# Nanobody mutants modelled against a Lactobacillales N-acetyltransferase

The starting design is a 113-residue nanobody (VHH) modelled on an N-acetyltransferase from Lactobacillales, whose sequence here may be a single domain. All structures and binding outcomes are computed, not measured.

Target: MKIAMGLLSFISDFKDFDRLNKLCEKYQNEDNRALYLWKDEDTENFIGVIGVEFDDEDVLVRQIAVNPSFRHEGIAHKMLDAVQEINRKKSLMGTLELTSILTHWKEAPK

Starting nanobody: EVQLVESGGGVVQPGGSLRLSCVASRISLIPGAMAWYRQTPGNQRDWLATIRGSGRTNYADSVKGRFTVSRDNAKNTVYLQMNSLRPEDTALYYCRDELSDYWGQGTLVTVSS

Here is the predicted structure of the unmutated complex.
Amino acid sequence: MKIAMGLLSFISDFKDFDRLNKLCEKYQNEDNRALYLWKDEDTENFIGVIGVEFDDEDVLVRQIAVNPSFRHEGIAHKMLDAVQEINRKKSLMGTLELTSILTHWKEAPK
Amino acid sequence: EVQLVESGGGVVQPGGSLRLSCVASRISLIPGAMAWYRQTPGNQRDWLATIRGSGRTNYADSVKGRFTVSRDNAKNTVYLQMNSLRPEDTALYYCRDELSDYWGQGTLVTVSS
């Protein structure tokens, strides 16, 4: 999807079009992967994307990207909150690249 | 809260058509992949169709060629177009975020002469 690709391209590894296409093919072809978009309520623009992989016990967060113009508004944490809400029986985990974001999210005051 | 709301159910004659809608409304978080299920009394929910964020669709054999899943990104709405309806299509129809445990409340479709 073009909107998701635009947001995913803010991740440095996916500025390369071939890598970005391969990532999107994984989400299209792998039945245990999902992409979620975050729509900003004020502008009605899509400003964030979160890509996950499911297993029996966990939701593995593989990609998080937020439009740089909307950083500092806690969007990444809001996306993680929403993904947890719709997967209340599972634990959210992150890849090595996302350990800091997931750790800060778990430690944040609720 | 994340909320899924189905609508468009009703009573229709055999051979008729209906279009169901599902609004994935938590205004901020929008699922990329959505599925339709149906349930008859005393049975488990049966998977019918899936539409992914890529636009890729999959169908159960029982509805292939008769049902079409689509989405309108501007309205954050997923549709199930049901054609050539049969009495055995009578059920509660649910939408679901593809891989989560999150479901809508269901909309009733009755196909009777």
């Amino acid at each position: 999807m073009k909107i998701a690709m635009g947001l995913l391209s803010f991740i440095s590894d996916f500025k390369d079009f071939d890598r970005l296409n391969k990532l999107c093919e994984k989400y299209q072809n792998e039945d245990n992967r999902a992409l979620y978009l975050w729509k900003d309520e004020d502008t009605e623009n899509f400003i964030g994307v979160i890509g996950v992989e499911f297993d029996d016990e966990d939701v593995l967060v593989r990609q998080i990207a937020v439009n740089p113009s909307f950083r500092h508004e806690g969007i990444a944490h809001k996306m993680l909150d929403a993904v947890q809400e719709i997967n209340r029986k599972k634990s959210l985990m992150g890849t090595l690249e996302l350990t800091s974001i997931l750790t800060h999210w778990k430690e944040a005051p609720k | 809260e994340v909320q899924l709301v189905e609508s468009g159910g009703g009573v229709v004659q055999p051979g008729g058509s209906l279009r169901l809608s599902c609004v994935a409304s938590r205004i901020s978080l929008i699922p990329g992949a959505m599925a339709w299920y149906r349930q008859t009394p005393g049975n488990q929910r049966d998977w019918l169709a899936t539409i992914r964020g890529s636009g890729r669709t999959n169908y159960a054999d029982s509805v292939k060629g008769r049902f079409t899943v689509s989405r309108d990104n501007a309205k954050n709405t997923v549709y199930l177009q049901m054609n050539s309806l049969r009495p055995e299509d009578t059920a509660l129809y649910y939408c679901r975020d593809e891989l989560s445990d999150y479901w809508g409340q269901g909309t009733l479709v009755t196909v009777s002469s």

Numbering runs sequentially along each chain, not by an antibody scheme. The binder's CDR1 rests on target Tyr36 through Leu29, and Arg52 in CDR2 forms a salt bridge with target Asp31. In CDR3, Asp97 hydrogen-bonds to target Tyr36, while Leu99 covers target residues 31–34 and Phe54. Binder Ser100, Tyr102 and framework Val2 gather around the target's helical Ile86, with Val2 also reaching Glu85.

Every mutation is in the binder. Each mutant is compared with the parent sequence, meaning the best design up to that point.

## 1. Pro31Ala

Pro31, in CDR1, only grazes Leu35 on a target strand. Binding-wise, the mutant is predicted to be greatly improved, and it becomes the parent sequence.

Ala31 packs against target Tyr27 and forms a backbone hydrogen bond with target Leu35. Binder Ile30 now packs on Leu35 too, and binder Ser54 bonds to the backbone of target Gln28. Proline has no amide hydrogen and restricts the backbone, so removing it probably lets CDR1 pair with the strand.

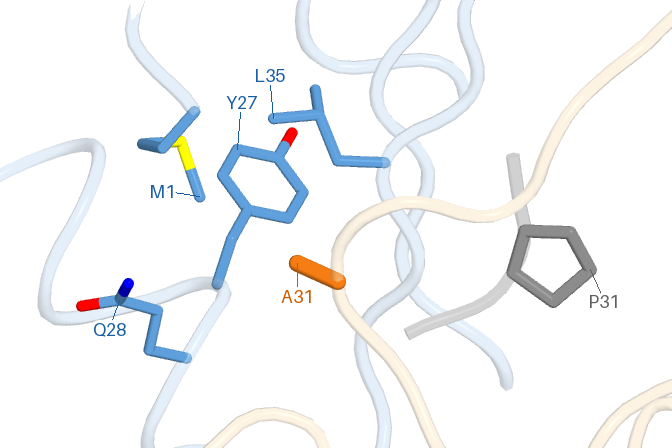
Pro31Ala near target Tyr27, Gln28 and Leu35, with the old binder laid onto the new pose (old side chain gray, new orange, target residues blue). Each close-up shows one of several predicted models, with close polar atoms joined by dashes; only those that persist from model to model count as bonds in the text.

## 2. Ile27Val, Leu29Glu, Arg52Met

Ile27 packs on target Tyr36 and Ala82, Leu29 on Ala34 and Tyr36, and Arg52 pairs with Asp31. If these mutations are introduced, the predicted verdict is severe impairment, so the parent sequence stays.

No reliable pose emerges. Placing a carboxylate on a hydrophobic patch and removing a salt bridge could both be costly, but their effects cannot be separated.

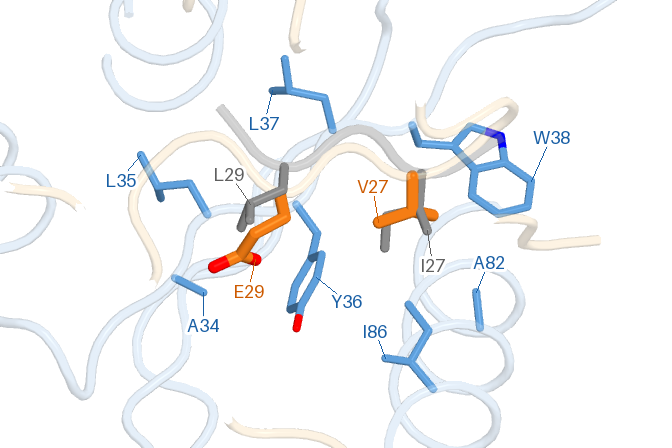
Ile27Val and Leu29Glu with target Ala34, Tyr36, Trp38 and Ala82.

## 3. Ser28Arg

Ser28 makes a backbone hydrogen bond with target Leu37. Once arginine is introduced, the modelled interaction weakens sharply, and the mutation is dropped.

Arg28 keeps that bond and packs on target Phe46, but brings its positive charge close to target Lys39. Repulsion likely outweighs the added packing.

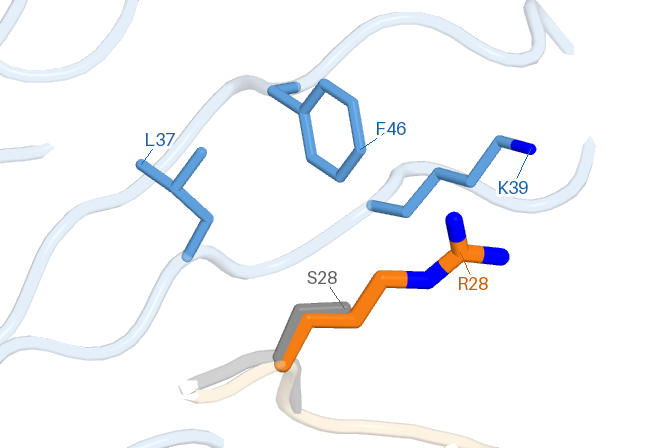
Ser28Arg with target Leu37, Lys39 and Phe46.

## 4. Arg26Ser, Ser28Arg, Gly53Asp

Arg26 packs on target Trp38, forms a salt bridge with Glu41 and bonds to the backbone of Lys39. Ser28 pairs with target Leu37, and Gly53 brushes Gln28. Predicted binding seems far weaker than for the parent sequence, which is retained.

The complex cannot be placed with confidence. Ser28Arg is damaging alone, and losing the Arg26 salt bridge may compound it.

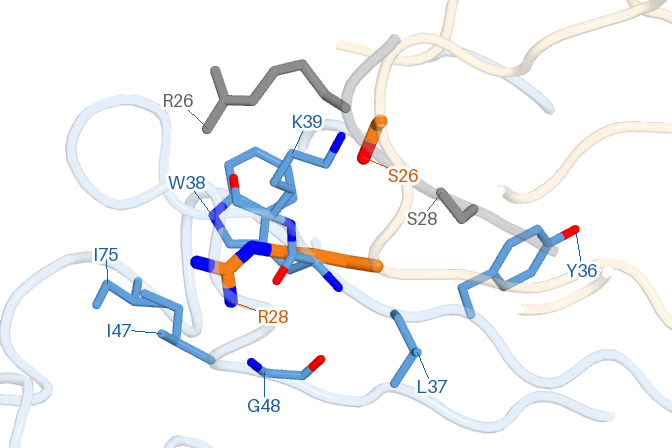
Ser28Arg and Arg26Ser, laid onto the earlier design's pose, with target Leu37, Trp38 and Lys39.

## 5. Gly53Pro

Gly53, in CDR2, lies at the edge of contact with target Gln28. In predicted binding, the mutant is heavily impaired and is set aside.

Pro53 packs on Gln28, and binder Asp101 gains contacts with target Asn87 and Arg88, but binder Ser54 loses its backbone bond to Gln28. The loop may need glycine's flexibility to make that bond.

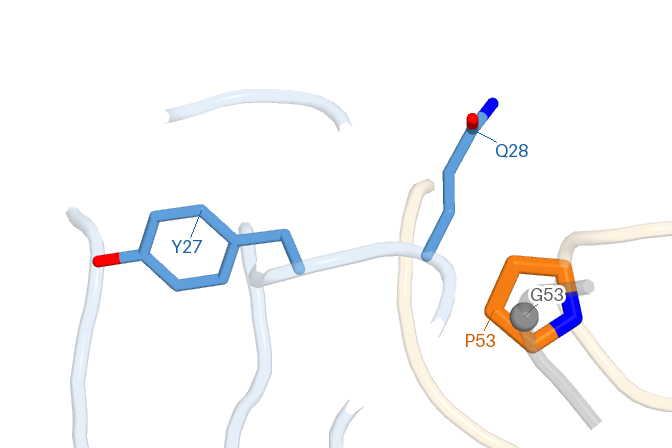
Gly53Pro with target Tyr27 and Gln28.

## 6. Ile30Val, Arg52Lys, Leu99Asn

Ile30 packs on target Ala4, Leu35 and Leu37 and bonds to the Leu35 backbone. Arg52 pairs with target Asp31, and Leu99 lies on Asn32 and Phe54. With these mutations, the computed verdict is essentially no change, and the parent sequence stands.

Val30 keeps all but the Ala4 contact, Lys52 preserves the salt bridge, and Asn99 touches target Phe54 while bonding to the Asp31 backbone. Each appears to cover most of its predecessor's role.

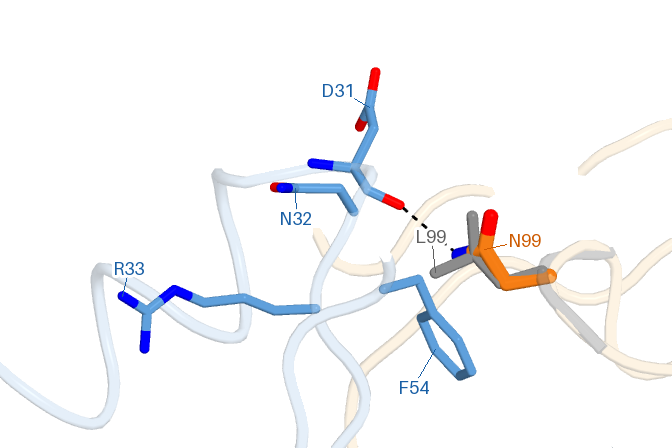
Leu99Asn with target Asp31, Asn32, Arg33 and Phe54.

## 7. Ala31Pro, Arg52Ser, Leu99Asn

Ala31 touches target Tyr27 and pairs with Leu35, Arg52 bridges to Asp31, and Leu99 packs on Asn32 and Phe54. Once all three are replaced, the predicted interaction weakens drastically, and none is kept.

No dependable pose results. Proline's return presumably undoes the pairing gained in mutant 1, and serine cannot form the salt bridge.

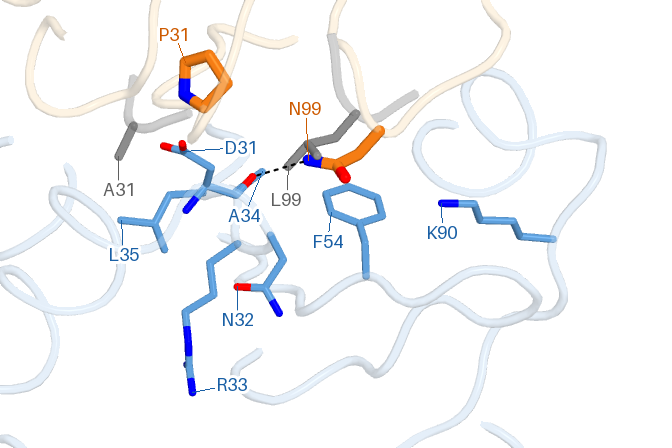
Leu99Asn and Ala31Pro with target Asp31, Asn32, Leu35 and Phe54.

## 8. Ile27Phe, Arg52Gly, Ser100Asp

Ile27 sits between target Tyr36 and Ala82, Arg52 pairs with Asp31, and Ser100 rests on Ile86. Computed binding strength seems much lower than for the parent sequence, which continues.

Phe27 reaches further, adding target Trp38, Ile50, Met79 and Val83, and Asp100 still touches Ile86. However, Gly52 has no stable contact, binder Leu99 leaves target Asn32, and binder Tyr102 leaves Ile86. The lost salt bridge is one plausible cause, and the extra packing does not rescue the combination.

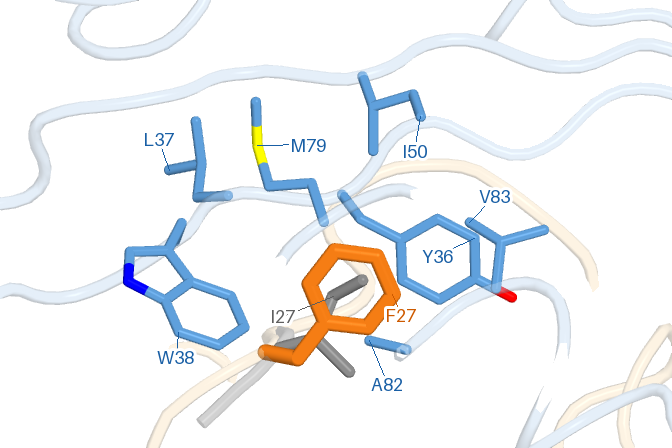
Ile27Phe with target Tyr36, Trp38, Ile50, Met79, Ala82 and Val83.

## 9. Ile30Val

Ile30 contacts target Ala4, Leu35 and Leu37. Binding-wise, the mutant is modelled as about unchanged and is not adopted.

Val30 packs on target Met1 and Leu37 and retains the backbone bond with Leu35. Both side chains are β-branched and suit a strand, which may make them interchangeable here.

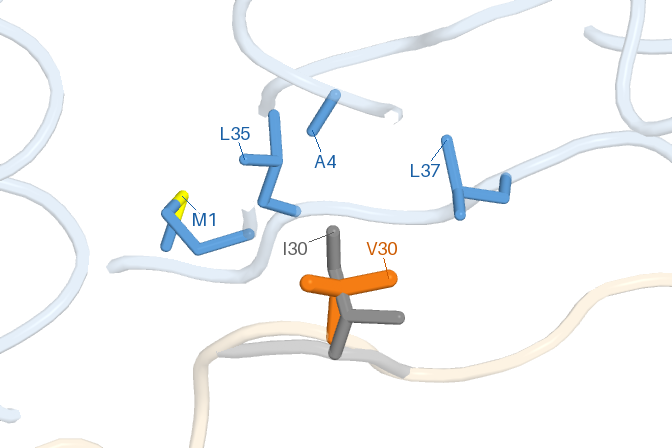
Ile30Val with target Met1, Ala4, Leu35 and Leu37.

## 10. Ser28Ile, Ile30Val, Arg52Lys

Ser28 pairs with the backbone of target Leu37, Ile30 lies on Ala4, Leu35 and Leu37, and Arg52 bridges to Asp31. If these mutations are introduced, the predicted verdict is improvement, and all three enter the parent sequence.

Ile28 keeps the backbone bond and packs on target Lys39 and Phe46, while binder Ile27 gains target Trp38. Val30 still pairs with Leu35, and Lys52 holds the salt bridge. Both also occur in the neutral mutant 6, which points toward uncharged packing at position 28, although Ser28Ile is not tested alone.

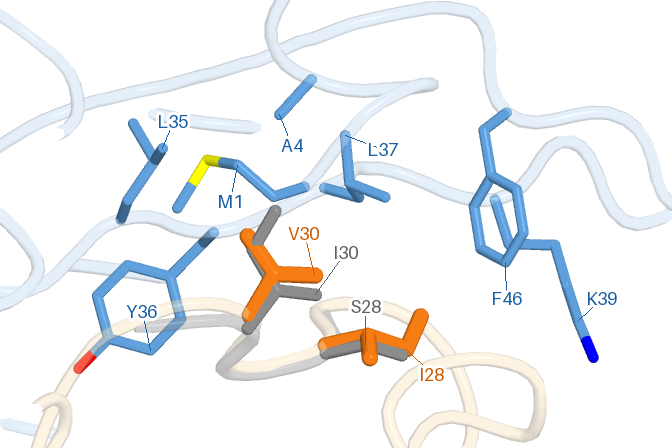
Ile30Val and Ser28Ile with target Leu35, Leu37, Lys39 and Phe46.

## 11. Gly32Gln

Gly32, in CDR1, skims target Tyr27 and Arg33. Once glutamine is introduced, the computed interaction weakens greatly, and the glycine stays.

Gln32 packs on target Ala34 and Tyr36. Binder Leu29 and Asp97 lose their packing on those respective residues, and binder Ala31 loses its bond to target Leu35. The new side chain seems to crowd out its neighbours.

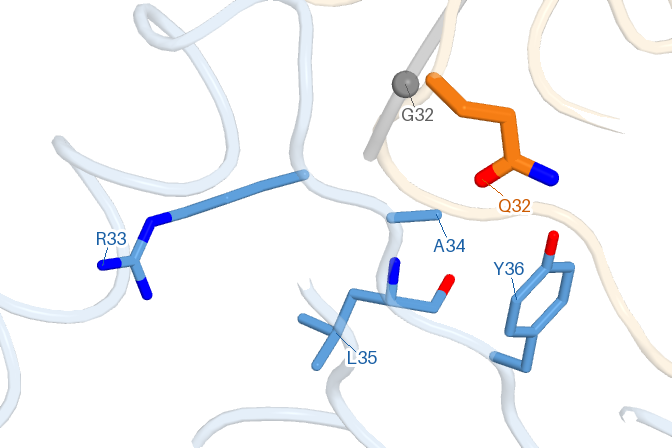
Gly32Gln with target Arg33, Ala34, Leu35 and Tyr36.

## 12. Arg26Phe, Ile27Tyr, Asp101Val

Arg26 engages target Trp38, Lys39 and Glu41, Ile27 packs on Tyr36, Trp38 and Ala82, and Asp101 bonds to the Ile86 backbone. Predicted binding falls far below that of the parent sequence, which is kept.

Phe26 merely packs on target Glu41, without the salt bridge or backbone bond, and Tyr27 retains only Trp38. Val101 keeps its bond and touches target Lys89. A loosened CDR1 is a likely contributor.

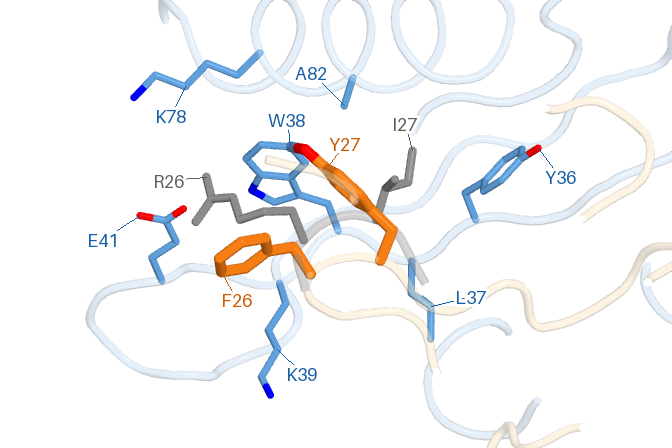
Ile27Tyr and Arg26Phe with target Tyr36, Trp38, Lys39, Glu41 and Ala82.

## 13. Tyr102Met

Tyr102, in CDR3, packs on target Ile86. In predicted binding, the mutant is roughly unchanged, so the tyrosine remains.

Met102 covers the same residue, suggesting that this contact needs nonpolar surface but no aromatic ring.

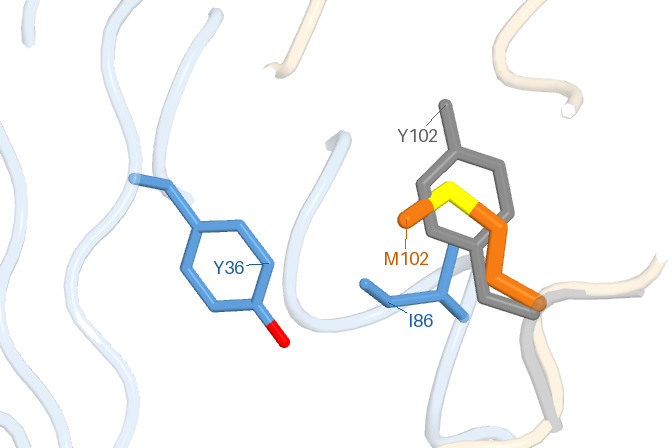
Tyr102Met with target Tyr36 and Ile86.

## 14. Asp101Thr

Asp101 forms a backbone hydrogen bond with target Ile86. If threonine is introduced, the modelled verdict is major impairment, and the mutation is discarded.

Thr101 keeps the bond and adds others to the backbone of target Ile86 and Arg88, while binder Val2 loses target Glu85. These contacts do not explain so large a drop. The negative charge may matter near target Arg88, Lys89 and Lys90, though no salt bridge is seen.

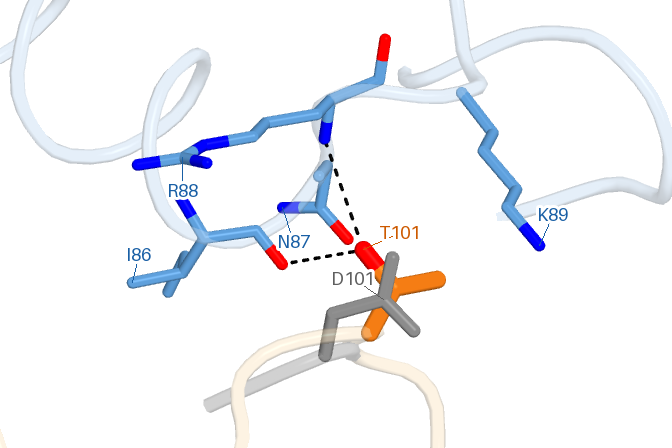
Asp101Thr with target Ile86, Asn87, Arg88 and Lys89.

## 15. Ile28Leu, Leu99Arg, Tyr102Arg

Ile28 pairs with target Leu37 and packs on Lys39 and Phe46. Leu99 touches target Asn32 and Phe54, and Tyr102 touches Ile86. With these mutations the predicted interaction weakens, and the parent sequence holds.

Leu28 loses the Lys39 contact, while both arginines keep their predecessors' partners. Reduced packing or added positive charge near the target's basic loop could be responsible.

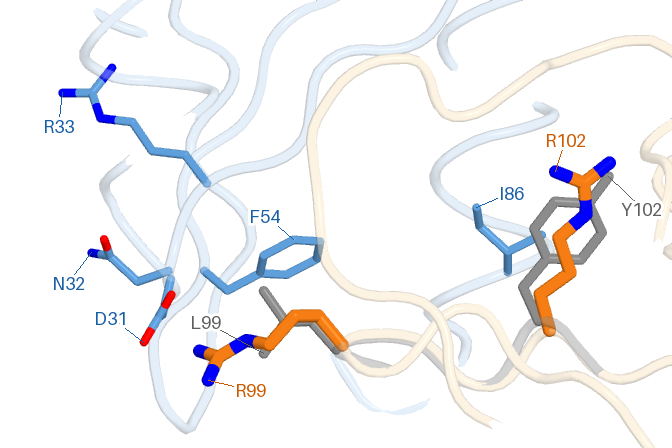
Leu99Arg and Tyr102Arg with target Asn32, Arg33, Phe54 and Ile86.

## 16. Leu99Trp

Leu99 rests against target Asn32 and Phe54. Modelled binding strength seems lower than for the parent sequence, so leucine is retained.

Trp99 keeps both contacts and adds hydrogen bonds with target Asp31 and Lys90, but binder Ile27 loses target Trp38. The bulky ring may shift the binder, though the contacts give no clear explanation.

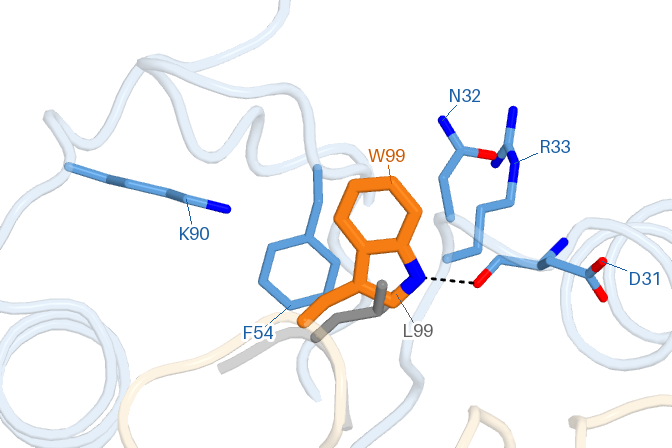
Leu99Trp with target Asp31, Asn32, Phe54 and Lys90.

## 17. Val30Tyr, Lys52Asn, Asp97Tyr

Val30 lies on target Leu35 and Leu37, Lys52 pairs with Asp31, and Asp97 hydrogen-bonds to Tyr36. Binding-wise, the mutant is predicted to be impaired and is not carried forward.

Tyr30 adds target Met1 and Ala4, and Tyr97 packs on Tyr36 and Ile86. However, the salt bridge to Asp31, the hydrogen bond to Tyr36 and binder Asp101's bond to Ile86 all disappear. The added packing apparently does not replace these polar links.

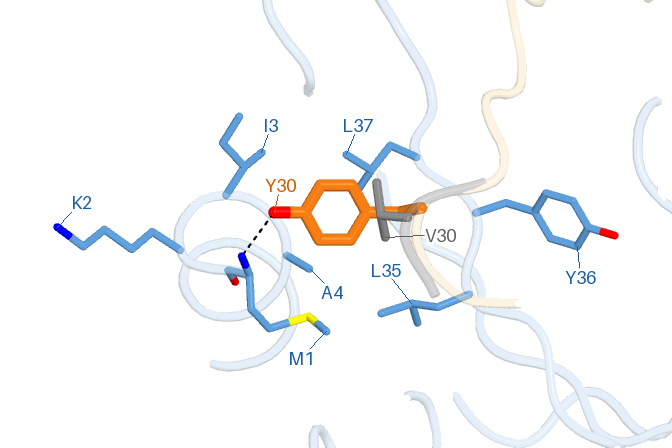
Val30Tyr with target Met1, Ala4, Leu35 and Leu37.

## 18. Arg26Met, Gly53Ser, Asp97Leu

Arg26 contacts target Trp38, Lys39 and Glu41, Gly53 grazes Gln28, and Asp97 bonds to Tyr36. If these mutations are introduced, the computed verdict is severe impairment, and the parent sequence stays.

Met26 holds target Trp38 and Lys39 but loses Glu41. Ser53 makes no lasting contact, and Leu97 gives up Tyr36. Losing a salt bridge and a hydrogen bond together probably contributes.

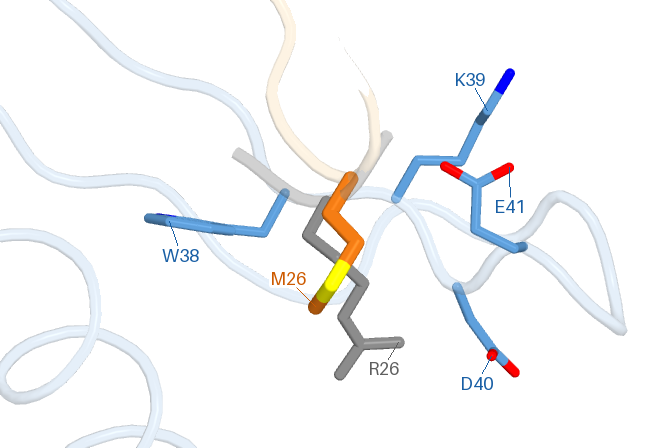
Arg26Met with target Trp38, Lys39, Asp40 and Glu41.

## 19. Ile27Thr, Ser54Ala, Asp101Leu

Ile27 packs on target Tyr36, Trp38 and Ala82, while Ser54 and Asp101 bond to the backbones of target Gln28 and Ile86, respectively. Once these are replaced, the predicted interaction weakens sharply, and the mutant is set aside.

Ala54 preserves its bond, but Thr27 loses target Ala82 and Leu101 has no consistent contact. The result fits a need for a nonpolar residue at 27 and aspartate at 101, without isolating either.

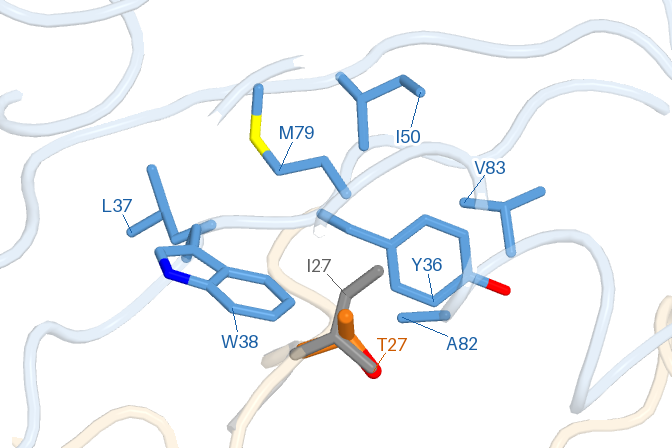
Ile27Thr with target Tyr36, Trp38, Met79 and Ala82.

## The final design and what the target favors

The best design is mutant 10, which differs from the start by Ser28Ile, Ile30Val, Pro31Ala and Arg52Lys. Its interface is modelled with confidence, and its predicted binding is far better than the starting design's.

Final nanobody: EVQLVESGGGVVQPGGSLRLSCVASRIILVAGAMAWYRQTPGNQRDWLATIKGSGRTNYADSVKGRFTVSRDNAKNTVYLQMNSLRPEDTALYYCRDELSDYWGQGTLVTVSS

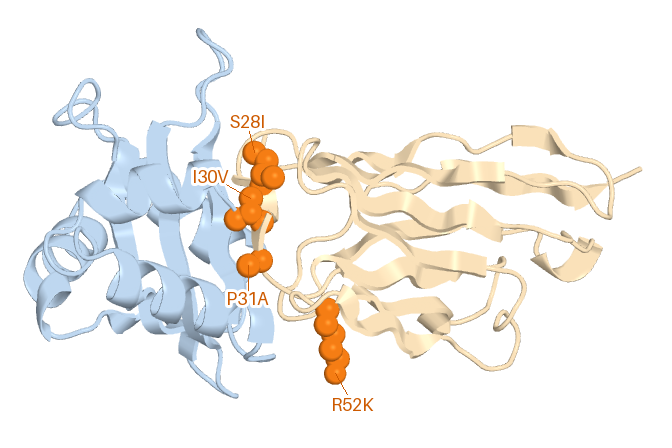
The whole final complex, with the target pale blue, the binder pale orange and side chains that differ from the start as orange spheres.

The predictions favor a CDR1 that runs along the target strand, with binder residues 26, 28, 30 and 31 making backbone bonds to target Lys39, Leu37 and Leu35. Alanine at binder position 31 permits this pairing. Binder Ile27 and Leu29 cover the hydrophobic surface around target Tyr36, Ile28 lies against target Lys39 and Phe46, and either valine or isoleucine serves at position 30.

Around this core, the models favor arginine at binder position 26 for target Glu41, lysine or arginine at 52 for target Asp31, and aspartate at 97 for target Tyr36, although this evidence comes from combined mutations. They also favor binder Asp101 beside target Ile86, leucine over tryptophan at 99, and tyrosine or methionine at 102.

The predictions disfavor proline at binder positions 31 and 53, positive charge at 28, and a large side chain in place of Gly32. Extra contacts are not enough: several mutants gain them and are still predicted to bind less well, often where a backbone bond or salt bridge is lost.